# Side-chain replacements in a minibinder for a DUF960 protein

The target is a DUF960 domain-containing protein from Peptostreptococcaceae.

Target sequence: MFTNERYLTREVADQVPISIQILMWDLVEKLEEKDYLQIFELTPKESGIVEIVHKQENPETTSKYKIKNTEIKNKMKLYIIDNGEYSTLMFSHEF

Starting binder sequence: MKDLIKFAKNVLEKFFKKVRVAKDGYSGLSFFDDLEEMEDEEKVRKILRKLLKELKDLAEFFESQGGSPEVLASIQELIQAFEKALQ

Predicted starting complex, target first:
């Protein structure tokens, strides 16, 4: 799972920094057991830090990270989804 | 600047694939294609300096939190190339 071609939506390409895209894909890659739906919540903090919460349902996992980034201005909820043919990084509202 | 952009695109190719969104065909590498088409070299340089800062912050994250060594090596290669080219 998540070994197929990687896609992203236009909205993600426009709004999510490339460095954060690379990070999210790597966080999925590092999981030993992967659900088809990977959930990311990005919350900018006033200190120029972005808090990242990475979740999946089966097996249930939650991980929290902090990275320096000043380009993300608003809270974002994103999915990485493997549909069996390809994987896509998208905003949750695009699902 | 075009050689640097092409180099960056080549290094990051393994992390981005062709976009399979029915409407646009956009990929993570399309950002670099757009930069190659820009005629304002000062604007391109400013964008790449911003990207350089972001790559440095990502490298610090990978070093402190155990990111994939292969990915970190690629990020460091880009940082080195960008620093040399954007001095």

All structures and binding outcomes described here are computed predictions, not experimental measurements.

1. The first step makes two replacements in the binder, K14R and Y26I. Lys14, in helix 1, has no lasting target contact, while the loop residue Tyr26 rests against target Arg10 and Ala13. The pair is predicted to be neutral, so the starting design remains the incumbent. Arg14 also stays clear of the target, and Ile26 lies against target Leu8 and Arg10, apparently trading one hydrophobic contact for a comparable one.

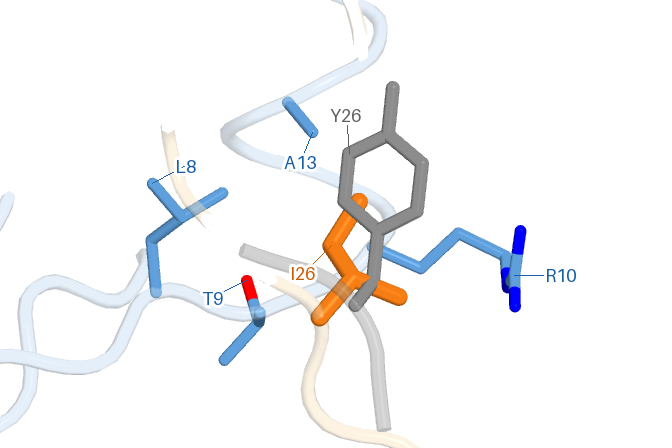
Y26I is shown near target Leu8, Thr9, Arg10 and Ala13, with the old side chain in gray, the new one in orange and target residues in blue. These views use one predicted model apiece and draw its polar contacts as dashes; the text counts only contacts that most of the models share.

2. K17R changes a binder loop lysine that lies against target Arg6. Predicted binding is essentially unchanged, and the lysine stays. Arg17 touches target Glu5 and hydrogen bonds to the backbone of target Thr3. These contacts may simply offset the one given up, with the charge conserved.

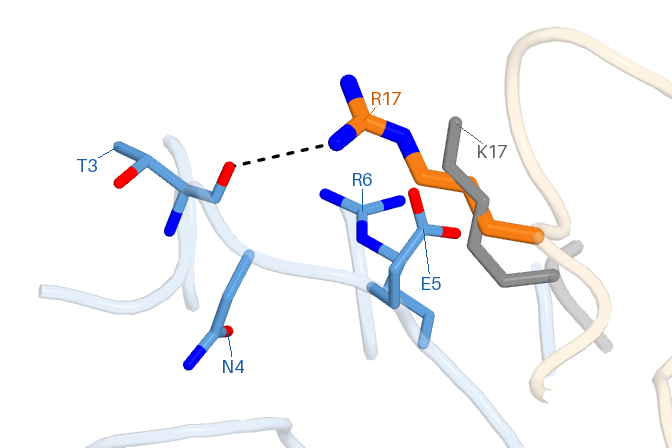
K17R is shown with target Thr3, Asn4, Glu5 and Arg6.

3. Y26I is made alone, removing the ring that meets target Arg10 and Ala13. This is predicted to be neutral and is not retained. Ile26 only grazes target Leu8, and the binder shifts. Its Arg20 gains hydrogen bonds to target Asn4 and Arg6, though it comes near the latter's like charge and leaves target Tyr7. Binder Phe16 and Phe31 part from target Ile22 and Ile18, respectively. Gains and losses seem to balance.

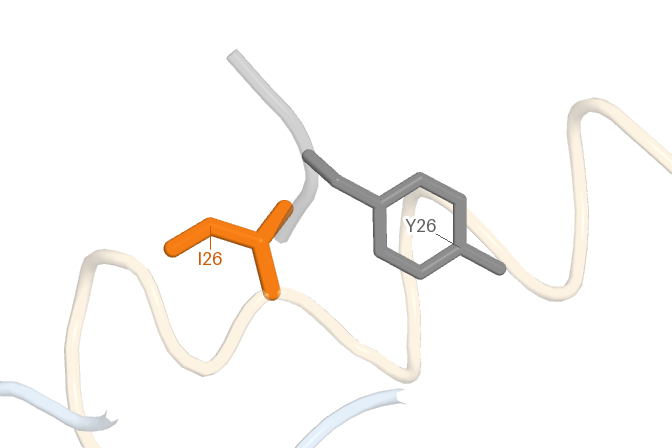
Y26I is shown with the old binder laid onto the new pose, and no target residue is near enough to be drawn.

4. F15I replaces a helix 1 phenylalanine that only brushes target Arg6. The variant is predicted to bind more tightly and becomes the incumbent. Ile15 sits against target Ile22, and binder Phe16 now reaches target Trp25, although binder Tyr26 loosens from target Arg10 and Phe31 leaves target Ile18. The smaller, branched side chain probably lets helix 1 settle onto the hydrophobic face of the target helix.

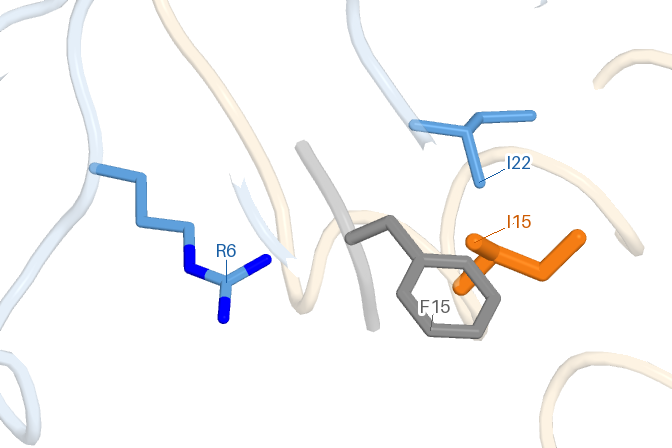
F15I is shown with target Arg6 and Ile22.

5. F16Y adds a hydroxyl to the neighbouring binder residue, whose ring lies among target Ile18, Gln21, Ile22 and Trp25 and whose backbone hydrogen bonds to target Arg6. The replacement is predicted to weaken binding and is discarded. Tyr16 keeps Ile22 and hydrogen bonds to Gln21 and the Ile18 backbone, but loses Trp25 and Arg6, while binder Val19 leaves target Tyr7. The longer, rigid side chain may fit only by disturbing the adjoining loop.

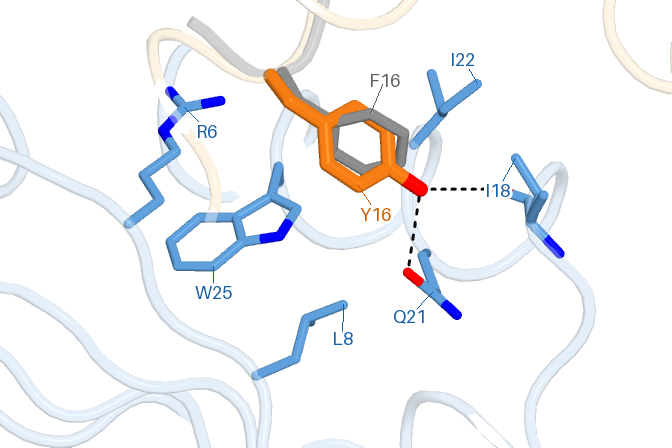
F16Y is shown with target Arg6, Leu8, Ile18, Gln21, Ile22 and Trp25.

6. G28P and D34R are introduced together. Binder Gly28 is a loop residue in slight contact with target Leu8, and Asp34, in helix 2, makes no regular contact. The result is a poorer predicted binder, so the incumbent stands. Pro28 presses on Leu8, binder Tyr26 settles on target Arg10 and Ala13, and Arg34 remains off the interface. The added contacts do not explain the decline, which this step cannot assign to either replacement.

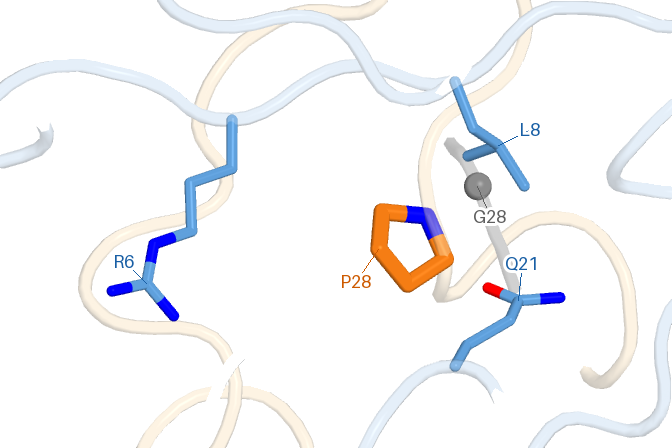
G28P is shown with target Arg6, Leu8 and Gln21.

7. Y26I is now paired with S27T. In the incumbent's loop, Tyr26 just reaches target Arg10, and Ser27 has no persistent target contact. The pair is expected to reduce affinity and is dropped. Neither new residue engages the target, and binder Val19 loses target Tyr7. Adjacent β-branched residues may strain the loop. Thr27 cannot be singled out, however, since Y26I was neutral only in a binder that still had Phe15.

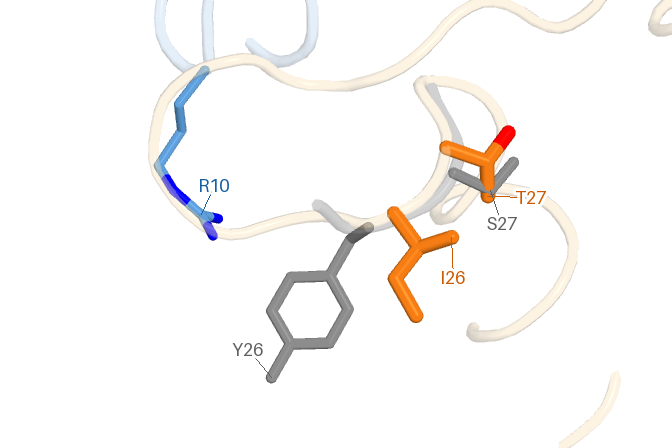
Y26I and S27T are shown with target Arg10.

8. This step combines G28P, at the glycine beside target Leu8, with E54Q. Binder Glu54, in helix 3, hydrogen bonds to target Ser19 and lies against target Glu71 despite their shared charge. The variant is predicted to bind more weakly and is set aside. Pro28 again meets Leu8, and Gln54 keeps Glu71 but loses the bond to Ser19. Any relief of charge repulsion appears too small to offset the pair's costs.

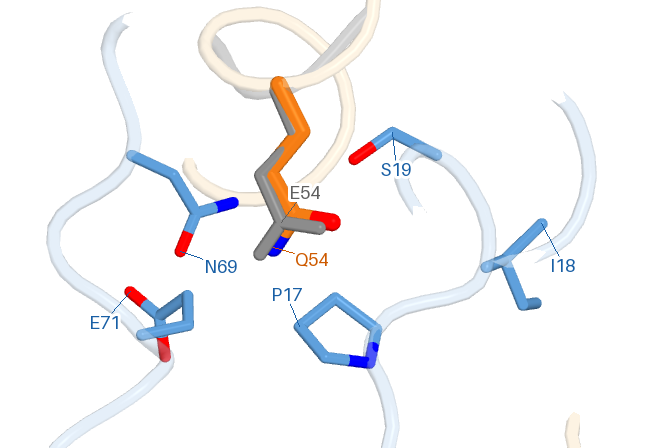
E54Q is shown with target Pro17, Ile18, Ser19, Asn69 and Glu71.

9. D24N and E54Q each turn a binder acid into its amide. The loop residue Asp24 forms a salt bridge with target Arg10, and Glu54 contacts target Ser19 and Glu71. Together they are predicted to be deleterious, and neither is kept. Asn24 disengages, and Gln54 retains only Glu71. Binder Tyr26 gains Arg10, but Val19 leaves target Arg6 and Tyr7, and Lys50 no longer nestles against Glu71. The missing salt bridge is one plausible cause.

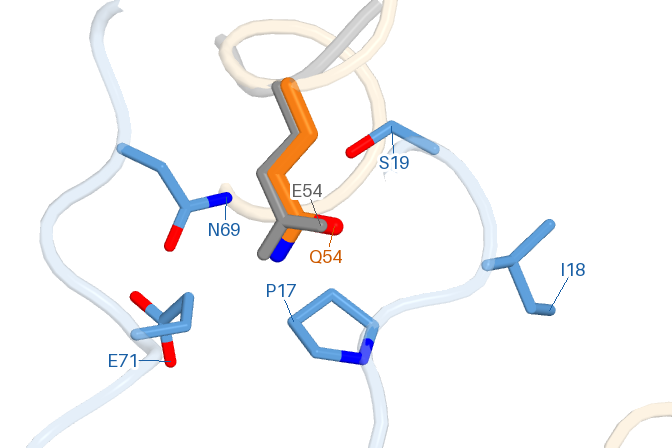
E54Q is shown beside target Pro17, Ile18, Ser19, Asn69 and Glu71.

10. G28P is made by itself at the glycine that skims target Leu8. It is predicted to weaken binding and is not adopted. Pro28 contacts target Leu8 and Ile18, and binder Tyr26 gains target Arg10, but binder Val19 and Val21 lose target Tyr7 and Arg10, respectively. The loop may need glycine's backbone freedom or small size to stay seated. Proline alone could therefore account for the declines in steps 6 and 8.

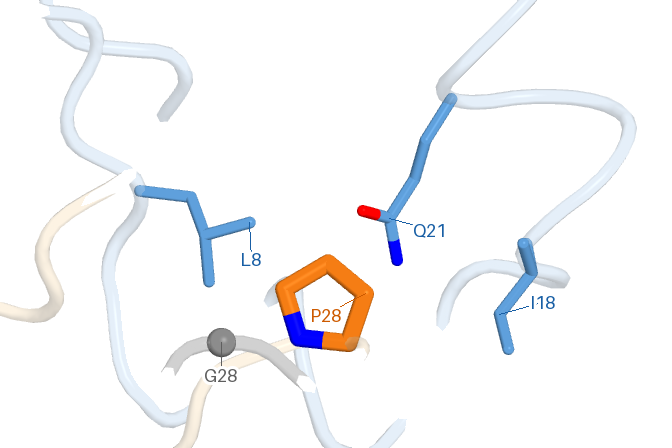
G28P is shown with target Leu8, Ile18 and Gln21, the old binder laid onto the new pose.

11. L12A shortens a helix 1 leucine that rests on target Ile18, and E54Q again alters the glutamate by target Ser19 and Glu71. Affinity is expected to fall, so the incumbent is unchanged. Ala12 does not reach the target, although binder Phe31 moves onto Ile18. Gln54 preserves both contacts, yet binder Lys50 loses its salt bridge to Glu71, and Val21 leaves target Arg10. Lost hydrophobic cover and lost charge pairing could both contribute.

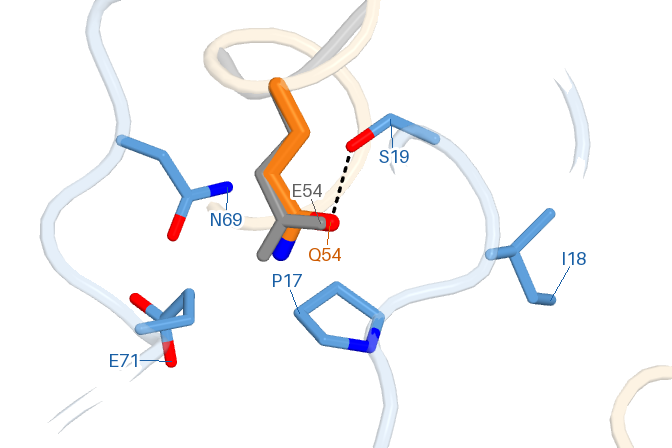
E54Q is shown near target Pro17, Ile18, Ser19, Asn69 and Glu71.

12. D24N alone removes the binder charge that pairs with target Arg10. The variant is a poorer predicted binder and is discarded. Asn24 barely reaches Arg10, binder Val21 leaves it, and binder Ala22 loses its backbone hydrogen bond to target Leu8. New contacts from binder Lys17 to target Arg6 and from Tyr26 to Arg10 do not compensate. The salt bridge probably anchors this loop, and its loss could suffice to explain step 9.

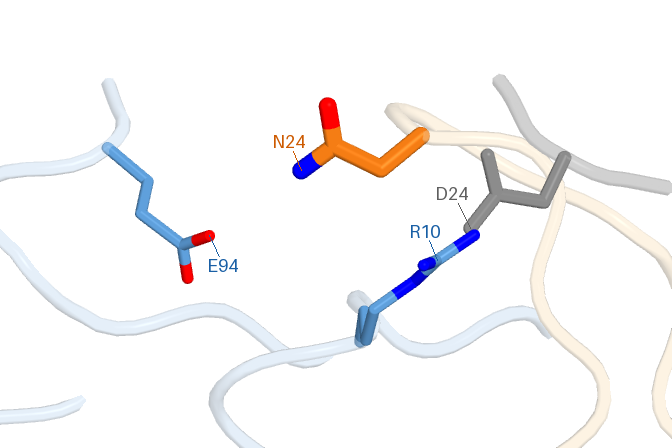
D24N is shown with target Arg10 and Glu94, the old binder laid onto the new pose.

13. G28E and F32Y change the binder glycine near target Leu8 and a helix 2 phenylalanine lying on target Ile18. The combination is predicted to bind more weakly and is not carried forward. Both new residues touch Ile18, and Glu28 hydrogen bonds to target Gln21. At target Arg10, binder Tyr26 takes over from Val21. The result fits a preference for glycine at position 28, though the new hydroxyl may also cost something.

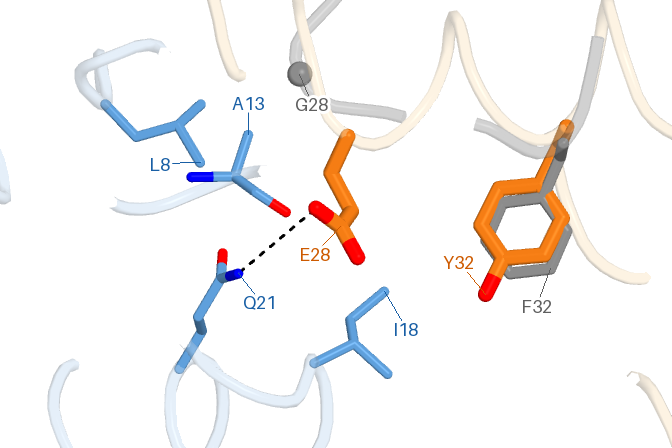
G28E and F32Y are shown with target Leu8, Ala13, Ile18 and Gln21.

14. S30D places a charge in binder helix 2, where Ser30 has no sustained target contact. It is predicted to be deleterious, and the serine stays. Asp30 is also out of contact, so the effect seems indirect. Binder Tyr26 gains target Arg10 and Ala13, and Arg20 gains target Glu5. However, Arg20 loses its backbone bond to target Leu8, while binder Val19 and Val21 leave target Tyr7 and Arg10. Pairing with the target strand may matter more than the gains.

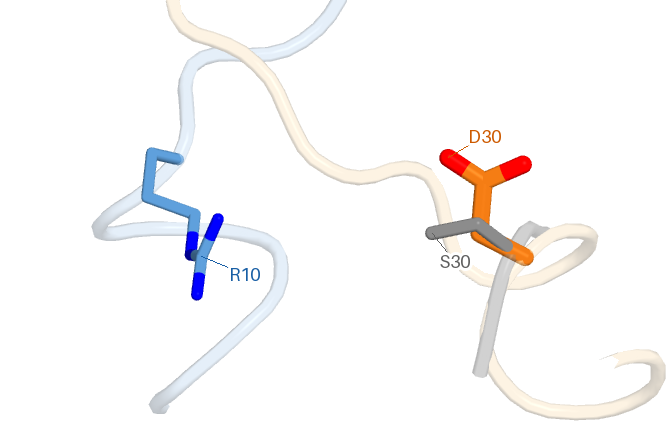
S30D is shown with target Arg10.

15. E54W substitutes tryptophan for the binder glutamate that contacts target Ser19 and Glu71. Binding is predicted to be far weaker, and the incumbent holds. Trp54 lies against target Pro17 and Glu71 without bonding to Ser19. Binder Lys50 loses its salt bridge to Glu71, and Phe32 leaves target Ile18, although Tyr26 gains target Arg10. The indole is probably too bulky for this largely polar site.

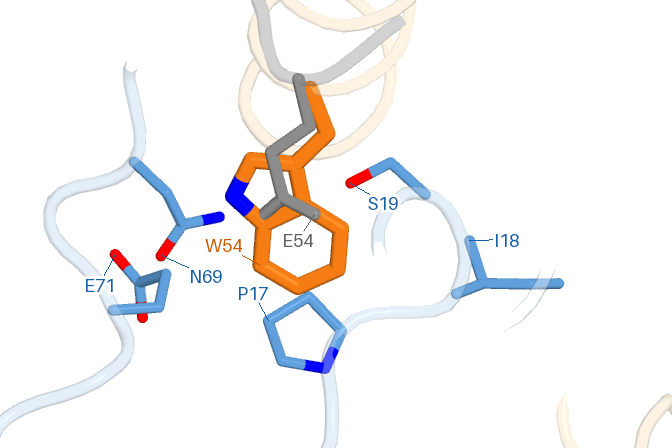
E54W is shown with target Pro17, Ile18, Ser19, Asn69 and Glu71.

16. F16E and V21Y are made together. Binder Phe16 contacts target Arg6, Ile18, Gln21, Ile22 and Trp25, while the loop residue Val21 touches target Arg10. The pair is expected to enhance affinity and joins F15I in the new incumbent. Glu16 keeps only Ile22, whereas Tyr21 spreads across target Leu8, Arg10 and Ala13. Binder Lys17 gains Arg6, and Glu54 loses its bond to target Ser19. The ring's broad contact may drive the gain, or flexible Glu16 may ease crowding, but neither is tested alone.

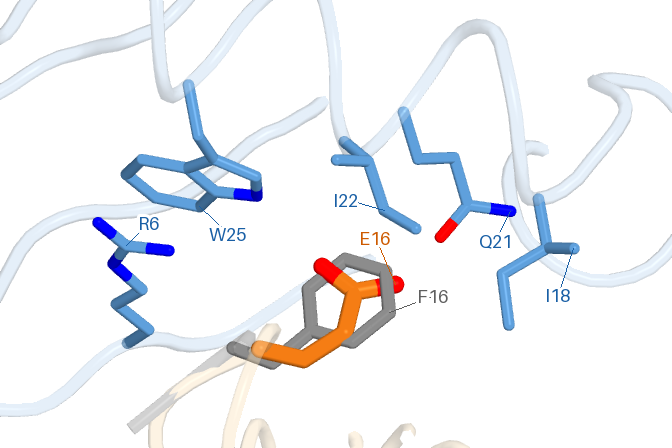
F16E is shown with target Arg6, Ile18, Gln21, Ile22 and Trp25.

17. Y21H and L58I alter the binder tyrosine covering target Leu8, Arg10 and Ala13, and a helix 3 leucine resting on target Ser19, Ile22 and Leu23. The variant is a much poorer predicted binder and is dropped. Its placement on the target is too uncertain for contacts to be described. Histidine is smaller and more polar than tyrosine, and β-branched isoleucine suits a helix less well than leucine, so either or both could be responsible.

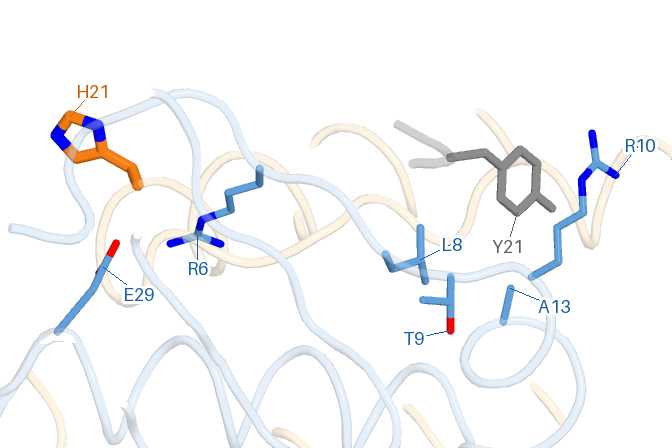
Y21H is shown with target Arg6, Leu8, Thr9, Arg10, Ala13 and Glu29, the variant laid onto the earlier design's pose.

The best design is that of step 16, carrying F15I, F16E and V21Y. It has a confidently modelled interface and is predicted to bind far more tightly than the starting design.

Final binder sequence: MKDLIKFAKNVLEKIEKKVRYAKDGYSGLSFFDDLEEMEDEEKVRKILRKLLKELKDLAEFFESQGGSPEVLASIQELIQAFEKALQ

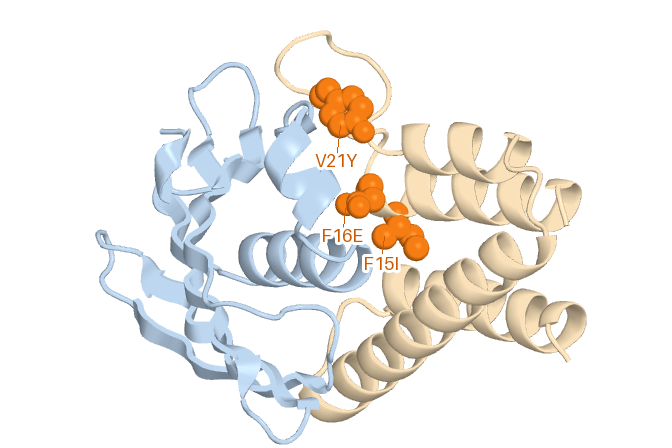
The whole final complex is shown with the target in pale blue, the binder in pale orange and the side chains that differ from the start as orange spheres.

The predictions favor a binder that covers the target's hydrophobic helix face while pairing with its Arg6–Leu8 strand. On the helix, aliphatic residues suit binder positions 12, 15 and 58, which meet target Ile18, Ile22 and Leu23. Binder Phe61 and Phe62 extend this cover toward target Tyr65–Ile67 and Asp26, although neither was varied. Along the strand, binder Val19 supplies packing, and Arg20 and Ala22 supply backbone hydrogen bonds. An acid at position 24 is favored opposite target Arg10, as is Tyr21 when accompanied by Glu16. At the rim, binder Lys17, Arg20, Lys50 and Glu60 form modelled salt bridges with target Glu29, Glu5, Glu71 and Lys68, respectively.

The predictions disfavor tyrosine at binder position 16, loss of the charge at 24, proline in place of Gly28, aspartate at 30 and, especially, tryptophan at 54 or the pairing of His21 with Ile58. Glutamine at 54, tried only in combinations, never appears in a better predicted binder. Added contacts are generally not favored when they come at the expense of the loop's fit along the target strand.